Pairing a minibinder with an exposed strand of YgiN

An arginine on an exposed strand is the most distinctive residue of this site on the quinol monooxygenase YgiN from Bacillales. It lies between two glutamates, with a second arginine on a helix nearby. The binder is a 63-residue miniprotein. All structures and outcomes here come from computation, and no affinity has been measured.

The target sequence is MLTIIAKMIAKEGKEEETFQVLKKLIKPTQEEDGNILYNLHRQPDNPKAFFFYEVWASEEAFQAHTQSEHILRYREKMSDLLDEREVYPLSKID

The starting binder is GLHFAWLDPDGVTRERWVPAEPEEYAAVIERVSEEIRRAWARRVRALGPRAKSRRLHLVVTVL

Co-folded model of the target and the binder:
Amino acid sequence: MLTIIAKMIAKEGKEEETFQVLKKLIKPTQEEDGNILYNLHRQPDNPKAFFFYEVWASEEAFQAHTQSEHILRYREKMSDLLDEREVYPLSKID
Amino acid sequence: GLHFAWLDPDGVTRERWVPAEPEEYAAVIERVSEEIRRAWARRVRALGPRAKSRRLHLVVTVL
């Protein structure tokens, strides 16, 4: 299993539009083969910061996700919405 | 605008979107790439043997 934390920093004044765009990714992603969890979070004291917490059955499932139609459409919007993005591939410790 | 993408020595994928007009591209690419290289080098030194990569692969795209 693969855990992903994706952090996005929205451009000044784009916080609400970014929220709406990111929210639309949730249902299509949860319907993908190999998605175990896909939750959107906001940082309470930083309205520009958004986090996806993701769990995938495999690296291959995650890579297929990055090539999905809904993700490719989102990538086209990133330059208008985001200042920064970081992707942390993690292994669960338990 | 300009898009910078790279992999840090600890395995984190990083991206930045920097607004720029075409006449600014060379200067912005030089400045931001140098900032990235310096930070990357500091992270390699801090990680020492734990660094997952010792080569910076930086991709810059004009948008």

The binder's second strand runs alongside the target's, with backbone hydrogen bonds from binder Thr13, Glu15 and Trp17 to target Val87, Arg85 and Asp83, respectively. Each variant is built on the working design, the best so far, and compared with it. Mutations always refer to the binder.

We begin with V12T and E15Y. Binder Val12 rests against target Tyr88, while Glu15 forms salt bridges with the site's arginines, Arg75 on the helix and Arg85 on the strand. Swapping in these mutations leaves a much weaker predicted binder. No reliable bound arrangement emerges, so new contacts cannot be read off. Tyrosine lacks the charge to pair with arginine, and threonine makes a greasy contact more polar; either could contribute.

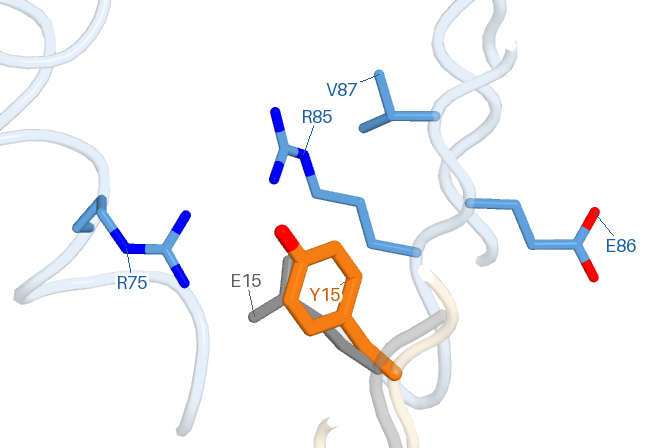
E15Y overlaid on the earlier pose near target Arg75 and Arg85, with the old side chain gray, the new one orange and target residues blue. In every panel, a dashed line is a polar contact in that particular model; the text goes by what most predictions agree on, which may be fewer bonds.

The next variant combines V12F, R14Q and E15A. Besides the Val12 and Glu15 contacts, this involves binder Arg14, which lies against target Glu86 and forms a salt bridge with it. Grafting these onto the working design greatly loosens its predicted grip. The complex cannot be placed with confidence. Neutralizing both charged residues probably removes much of the attraction between the strands, though the bulkier phenylalanine may also matter.

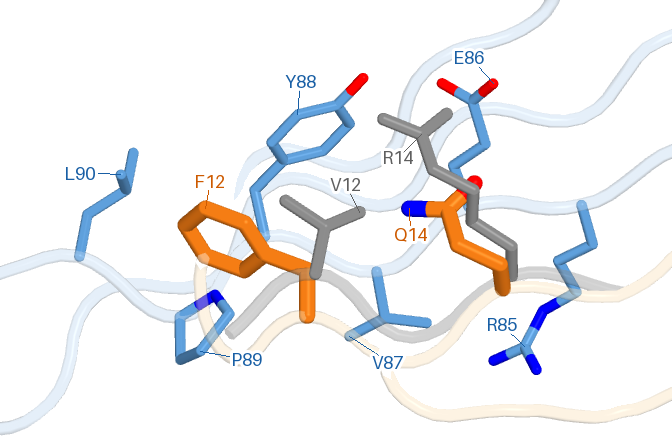
V12F and R14Q overlaid on the earlier pose near target Glu86 and Tyr88.

Now consider R16Q with L63Q. Binder Arg16 only grazes target Asp83 and Glu84, and Leu63, at the end of the binder's third strand, just brushes target Ser79. With these in place, modelled binding is far weaker than for the working design, and the pose is uncertain. Such light contacts do not explain the drop. Arg16 might attract the acidic residues from a distance, or either residue might support the binder's fold.

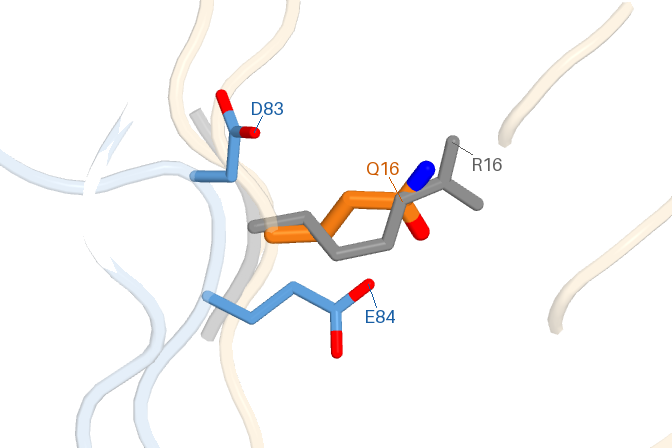
R16Q overlaid on the earlier pose beside target Asp83 and Glu84.

T13D comes together with E15Q. Binder Thr13 bonds through its backbone to target Val87, and Glu15 pairs with the arginines. The computed result is much weaker binding, with no dependable pose. Glutamine keeps nearly the shape of glutamate without its charge, which suggests that charge matters here. However, aspartate is a poor strand former and could itself disturb the pairing.

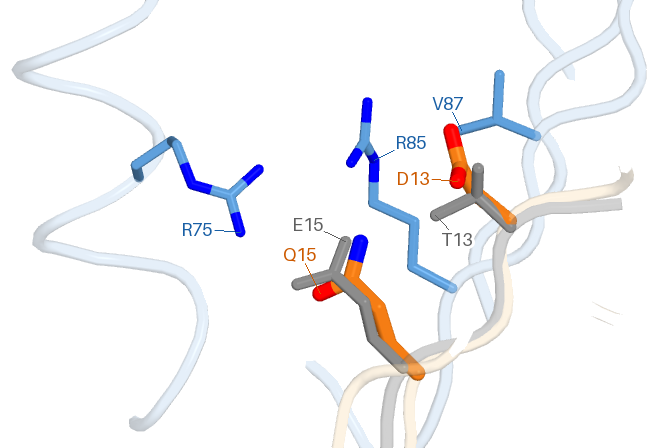
E15Q and T13D overlaid on the earlier pose near target Arg75, Arg85 and Val87.

Another variant carries T13S and P19D. Binder Thr13 has its backbone bond to target Val87, while Pro19, in the loop after the strand, makes no lasting target contact. The predicted affinity exceeds that of the working design, and both mutations are carried forward. Ser13 keeps the hydrogen bond, which needs no particular side chain, and Asp19 gains a salt bridge with Lys11 in a target loop. That charge pair is a plausible source of the gain, although neither mutation is tried alone.

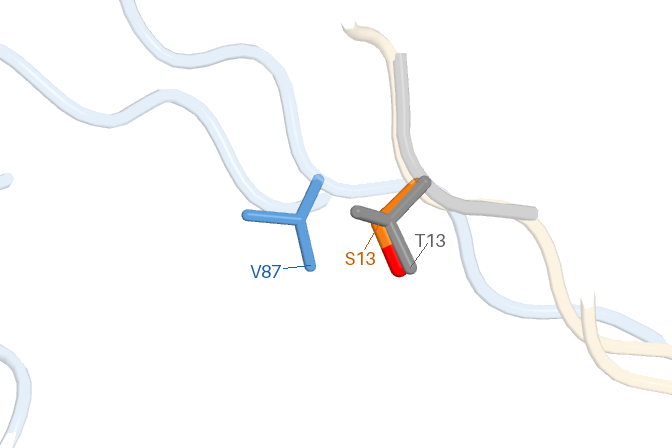
T13S beside target Val87.

Next come A39S, in the binder's helix, and S53G, in a loop. Neither original residue is in steady contact with the target. The binding prediction is a gain, and both join the working design. The new residues make no steady contact either, so the interface offers no explanation. Glycine permits backbone angles that other residues disfavor and might relax the loop, but that is conjecture.

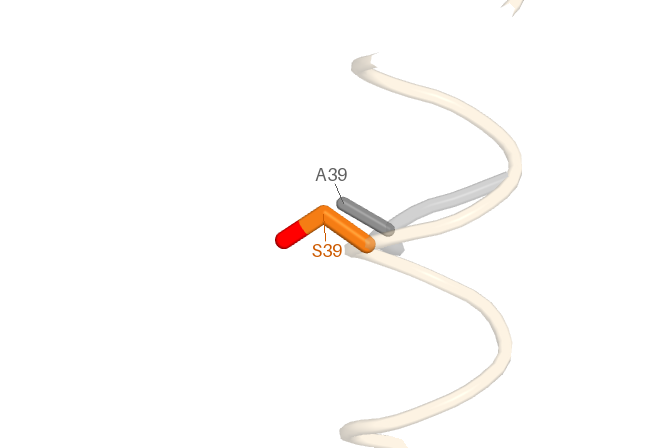
A39S, with no target residue close enough to be drawn.

G11I, R16N and W17R all lie on the pairing strand. Binder Gly11 lightly touches target Val87 and Pro89, and Arg16 skims Asp83 and Glu84. Trp17 nestles against target Met78, Ser79, Leu82, Glu84 and Arg85, where helix and strand approach each other. Introducing these mutations leaves a far weaker binder in the prediction, with no trustworthy placement. Arginine is probably a poor substitute for a broad aromatic ring against methionine and leucine, though the other changes may share responsibility.

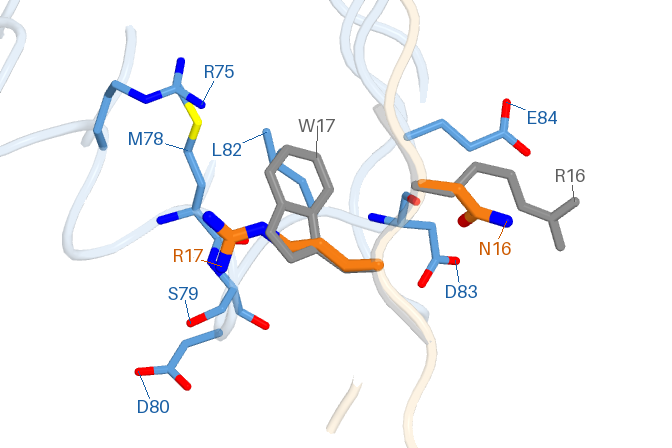
W17R and R16N overlaid on the earlier pose near target Met78, Leu82, Asp83 and Glu84.

The following variant joins W17R, D19Q and L63W. Binder Trp17 occupies the patch around target Met78 and Leu82, Asp19 pairs with target Lys11, and Leu63 brushes Ser79. Adding these to the working design sharply loosens its modelled grip, and no convincing complex forms. The variant gives up both an aromatic contact and a charge pair, and a tryptophan at position 63 evidently does not make up for them.

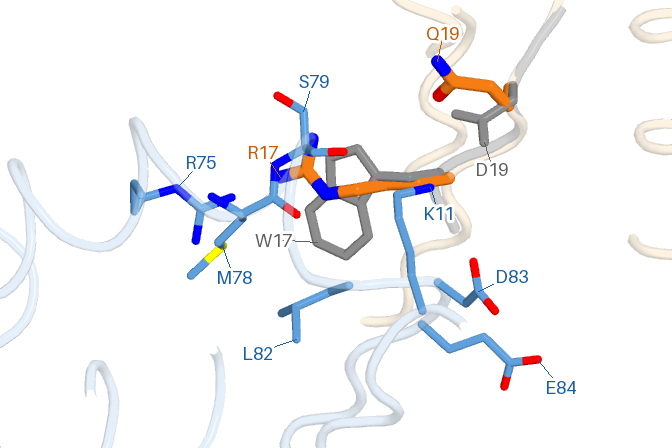
W17R and D19Q overlaid on the earlier pose near target Lys11, Met78 and Leu82.

E15R and W17V change the binder's partner for the target arginines and its ring against Met78 and Leu82. With both in place, binding is expected to be much weaker than for the working design. The binder finds no well-defined position. Arg15 would bring positive charge toward positive charge, and valine, though hydrophobic and comfortable in a strand, is probably too short to cover the surface that tryptophan does.

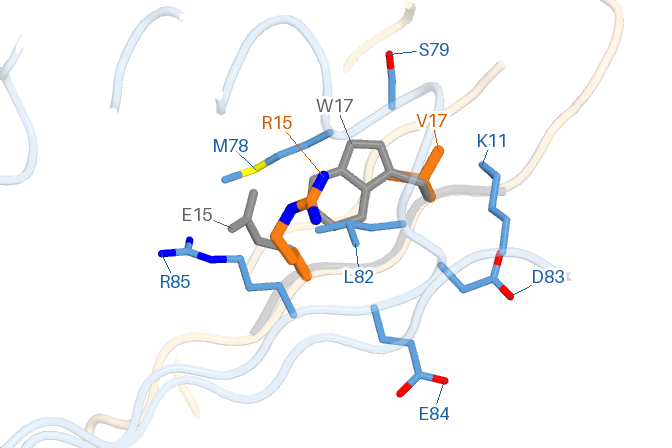
W17V and E15R overlaid on the earlier pose near target Met78, Leu82 and Arg85.

We turn to A26P in the binder's helix, K52A in a loop and V59R in its third strand. None of the original residues holds a contact with the target. The calculation gives tighter binding, and all three mutations enter the working design. The replacements also lack steady target contacts, so the gain has no direct explanation. An effect on the fold that presents the pairing strand is possible, but no single mutation can be credited.

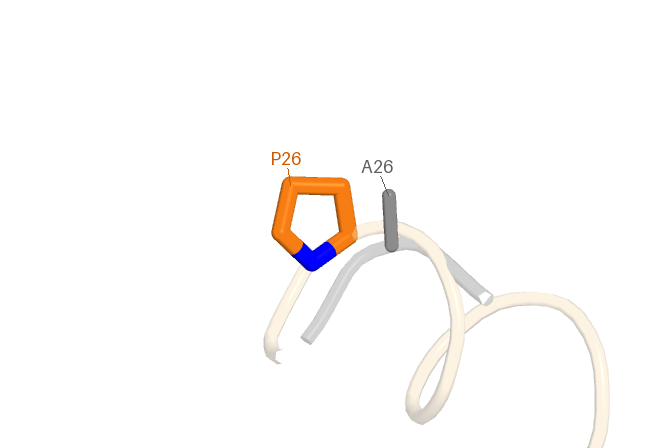
A26P, with no target residue near enough to be shown.

E15Q is now paired with R16Q. Binder Glu15 bridges to target Arg75 and Arg85, and Arg16 sits lightly by Asp83 and Glu84. The predicted affinity trails that of the working design by a wide margin, and the pose is unresolved. Losing the salt bridges is a reasonable explanation. Still, R16Q has already appeared in a large loss with Glu15 intact, so we cannot assume it is harmless.

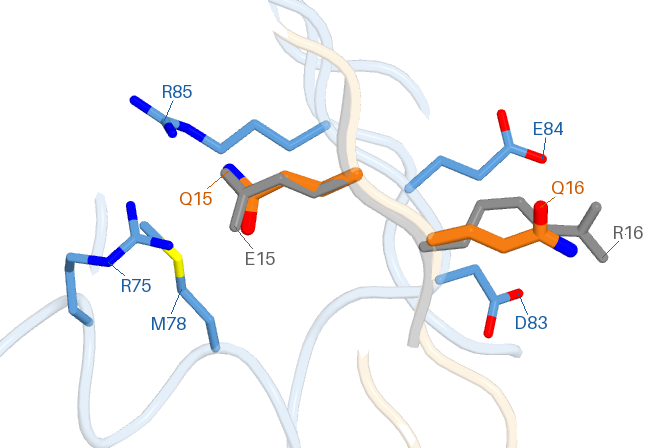
E15Q and R16Q overlaid on the earlier pose near target Arg75, Asp83, Glu84 and Arg85.

R14A and E15L replace the binder residues that pair with target Glu86 and with the target arginines, respectively. The computed verdict on binding is a large loss, with no credible docked structure. Leucine could lie along the hydrocarbon part of an arginine but cannot balance its charge, and alanine offers Glu86 neither charge nor much surface. Hydrophobic side chains seem ill suited to this charged stretch.

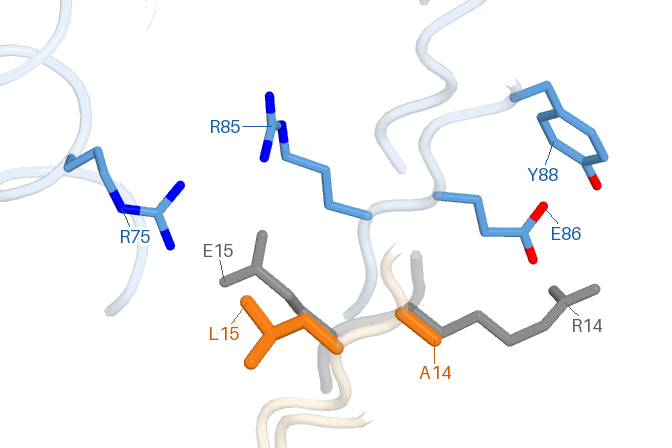
E15L and R14A overlaid on the earlier pose near target Arg75, Arg85 and Glu86.

Take E15W with D19H. Both original binder residues are acidic, Glu15 meeting target Arg75 and Arg85, and Asp19 meeting Lys11. Making these swaps leaves a binder predicted to be far weaker, whose position on the target is uncertain. Aromatic rings can stack against positively charged side chains, but here they apparently cannot stand in for the carboxylates, and tryptophan may also be too bulky.

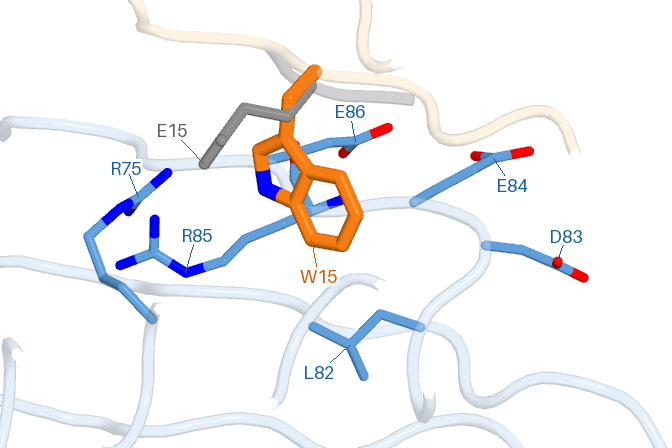
E15W overlaid on the earlier pose near target Arg75 and Arg85.

V12W, W17M and L63Q alter hydrophobic binder residues: Val12 against target Tyr88, Trp17 against the Met78 and Leu82 patch, and Leu63 at the fringe by Ser79. Grafting them onto the working design greatly weakens its computed hold, leaving no reliable pose. Methionine is greasy but narrow and flexible, so it may not replace a flat, rigid ring. Crowding at position 12 or the polar change at 63 could also contribute.

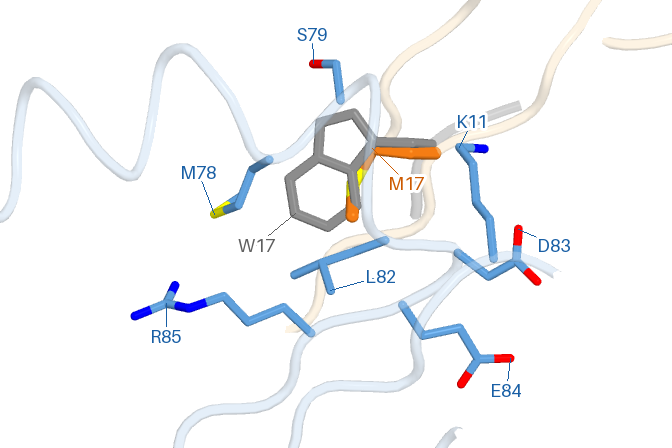
W17M near target Met78, Ser79, Leu82 and Arg85.

Another combination is G11S, R14T and E15Y. Binder Gly11 is in light contact with target Val87 and Pro89, while Arg14 and Glu15 supply the salt bridges along the strand. With these mutations, predicted binding falls far below that of the working design, and the arrangement of the complex is unclear. The hydroxyl groups can form hydrogen bonds, but probably cannot match the attraction of full charges.

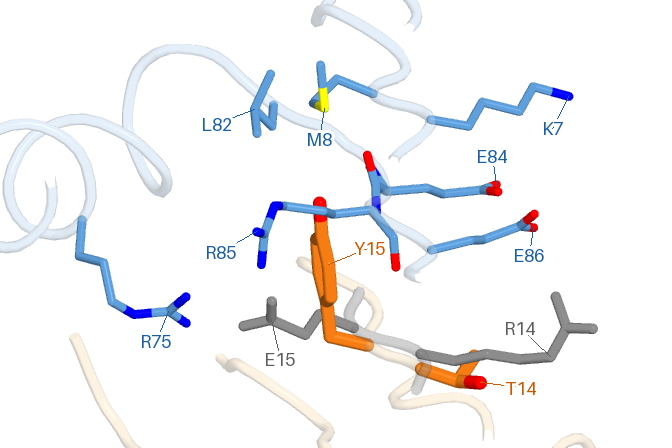
E15Y and R14T overlaid on the earlier pose near target Arg75, Arg85 and Glu86.

R14D, E15K and D19L change the binder residues paired with target Glu86, the arginines and Lys11, respectively. The computation returns much weaker binding and no settled pose. In the original arrangement, Asp14 would face a like charge, as would Lys15, and Leu19 could form no salt bridge. The strand keeps its net charge, which suggests that the placement of each charge matters.

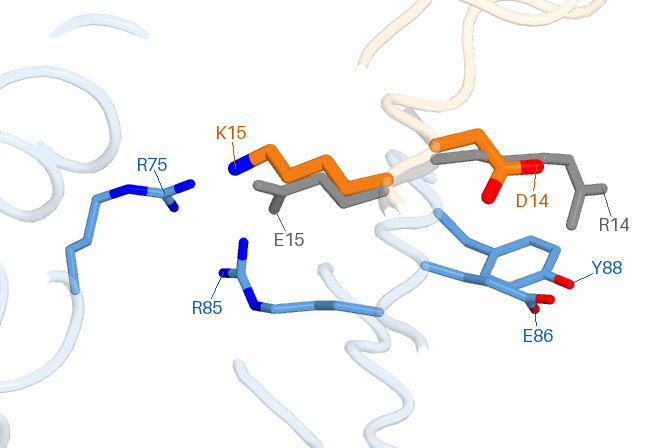
E15K and R14D overlaid on the earlier pose near target Arg75, Arg85 and Glu86.

The best design overall carries T13S, P19D, A26P, A39S, K52A, S53G and V59R. It has a confidently modelled interface and is predicted to bind far better than the starting binder.

Its sequence is GLHFAWLDPDGVSRERWVDAEPEEYPAVIERVSEEIRRSWARRVRALGPRAAGRRLHLRVTVL

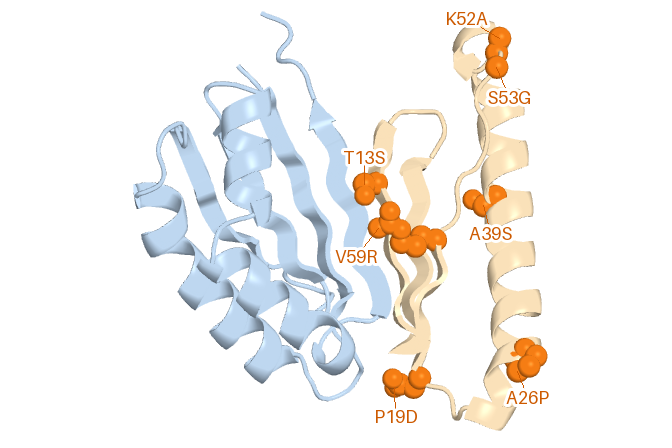
The whole final complex, with the target pale blue, the binder pale orange and side chains that differ from the start as orange spheres.

The predictions favor a binder strand that pairs with the backbone of target Asp83, Arg85 and Val87 and answers each nearby charge. On the binder, that means glutamate at 15 for target Arg75 and Arg85, arginine at 14 for Glu86, and aspartate at 19 for Lys11. They also favor tryptophan at 17 against target Met78 and Leu82, with valine retained at 12 against Tyr88 and a small serine accepted at 13.

The changes to avoid are neutralizing or reversing those charges and trading the tryptophan for a smaller or charged side chain. Binder Arg16 and Leu63 also deserve caution despite their light contacts. Since mutations always come in groups, these preferences are inferences, best supported at positions 15 and 17, where every variant with a replacement is predicted to bind far more weakly.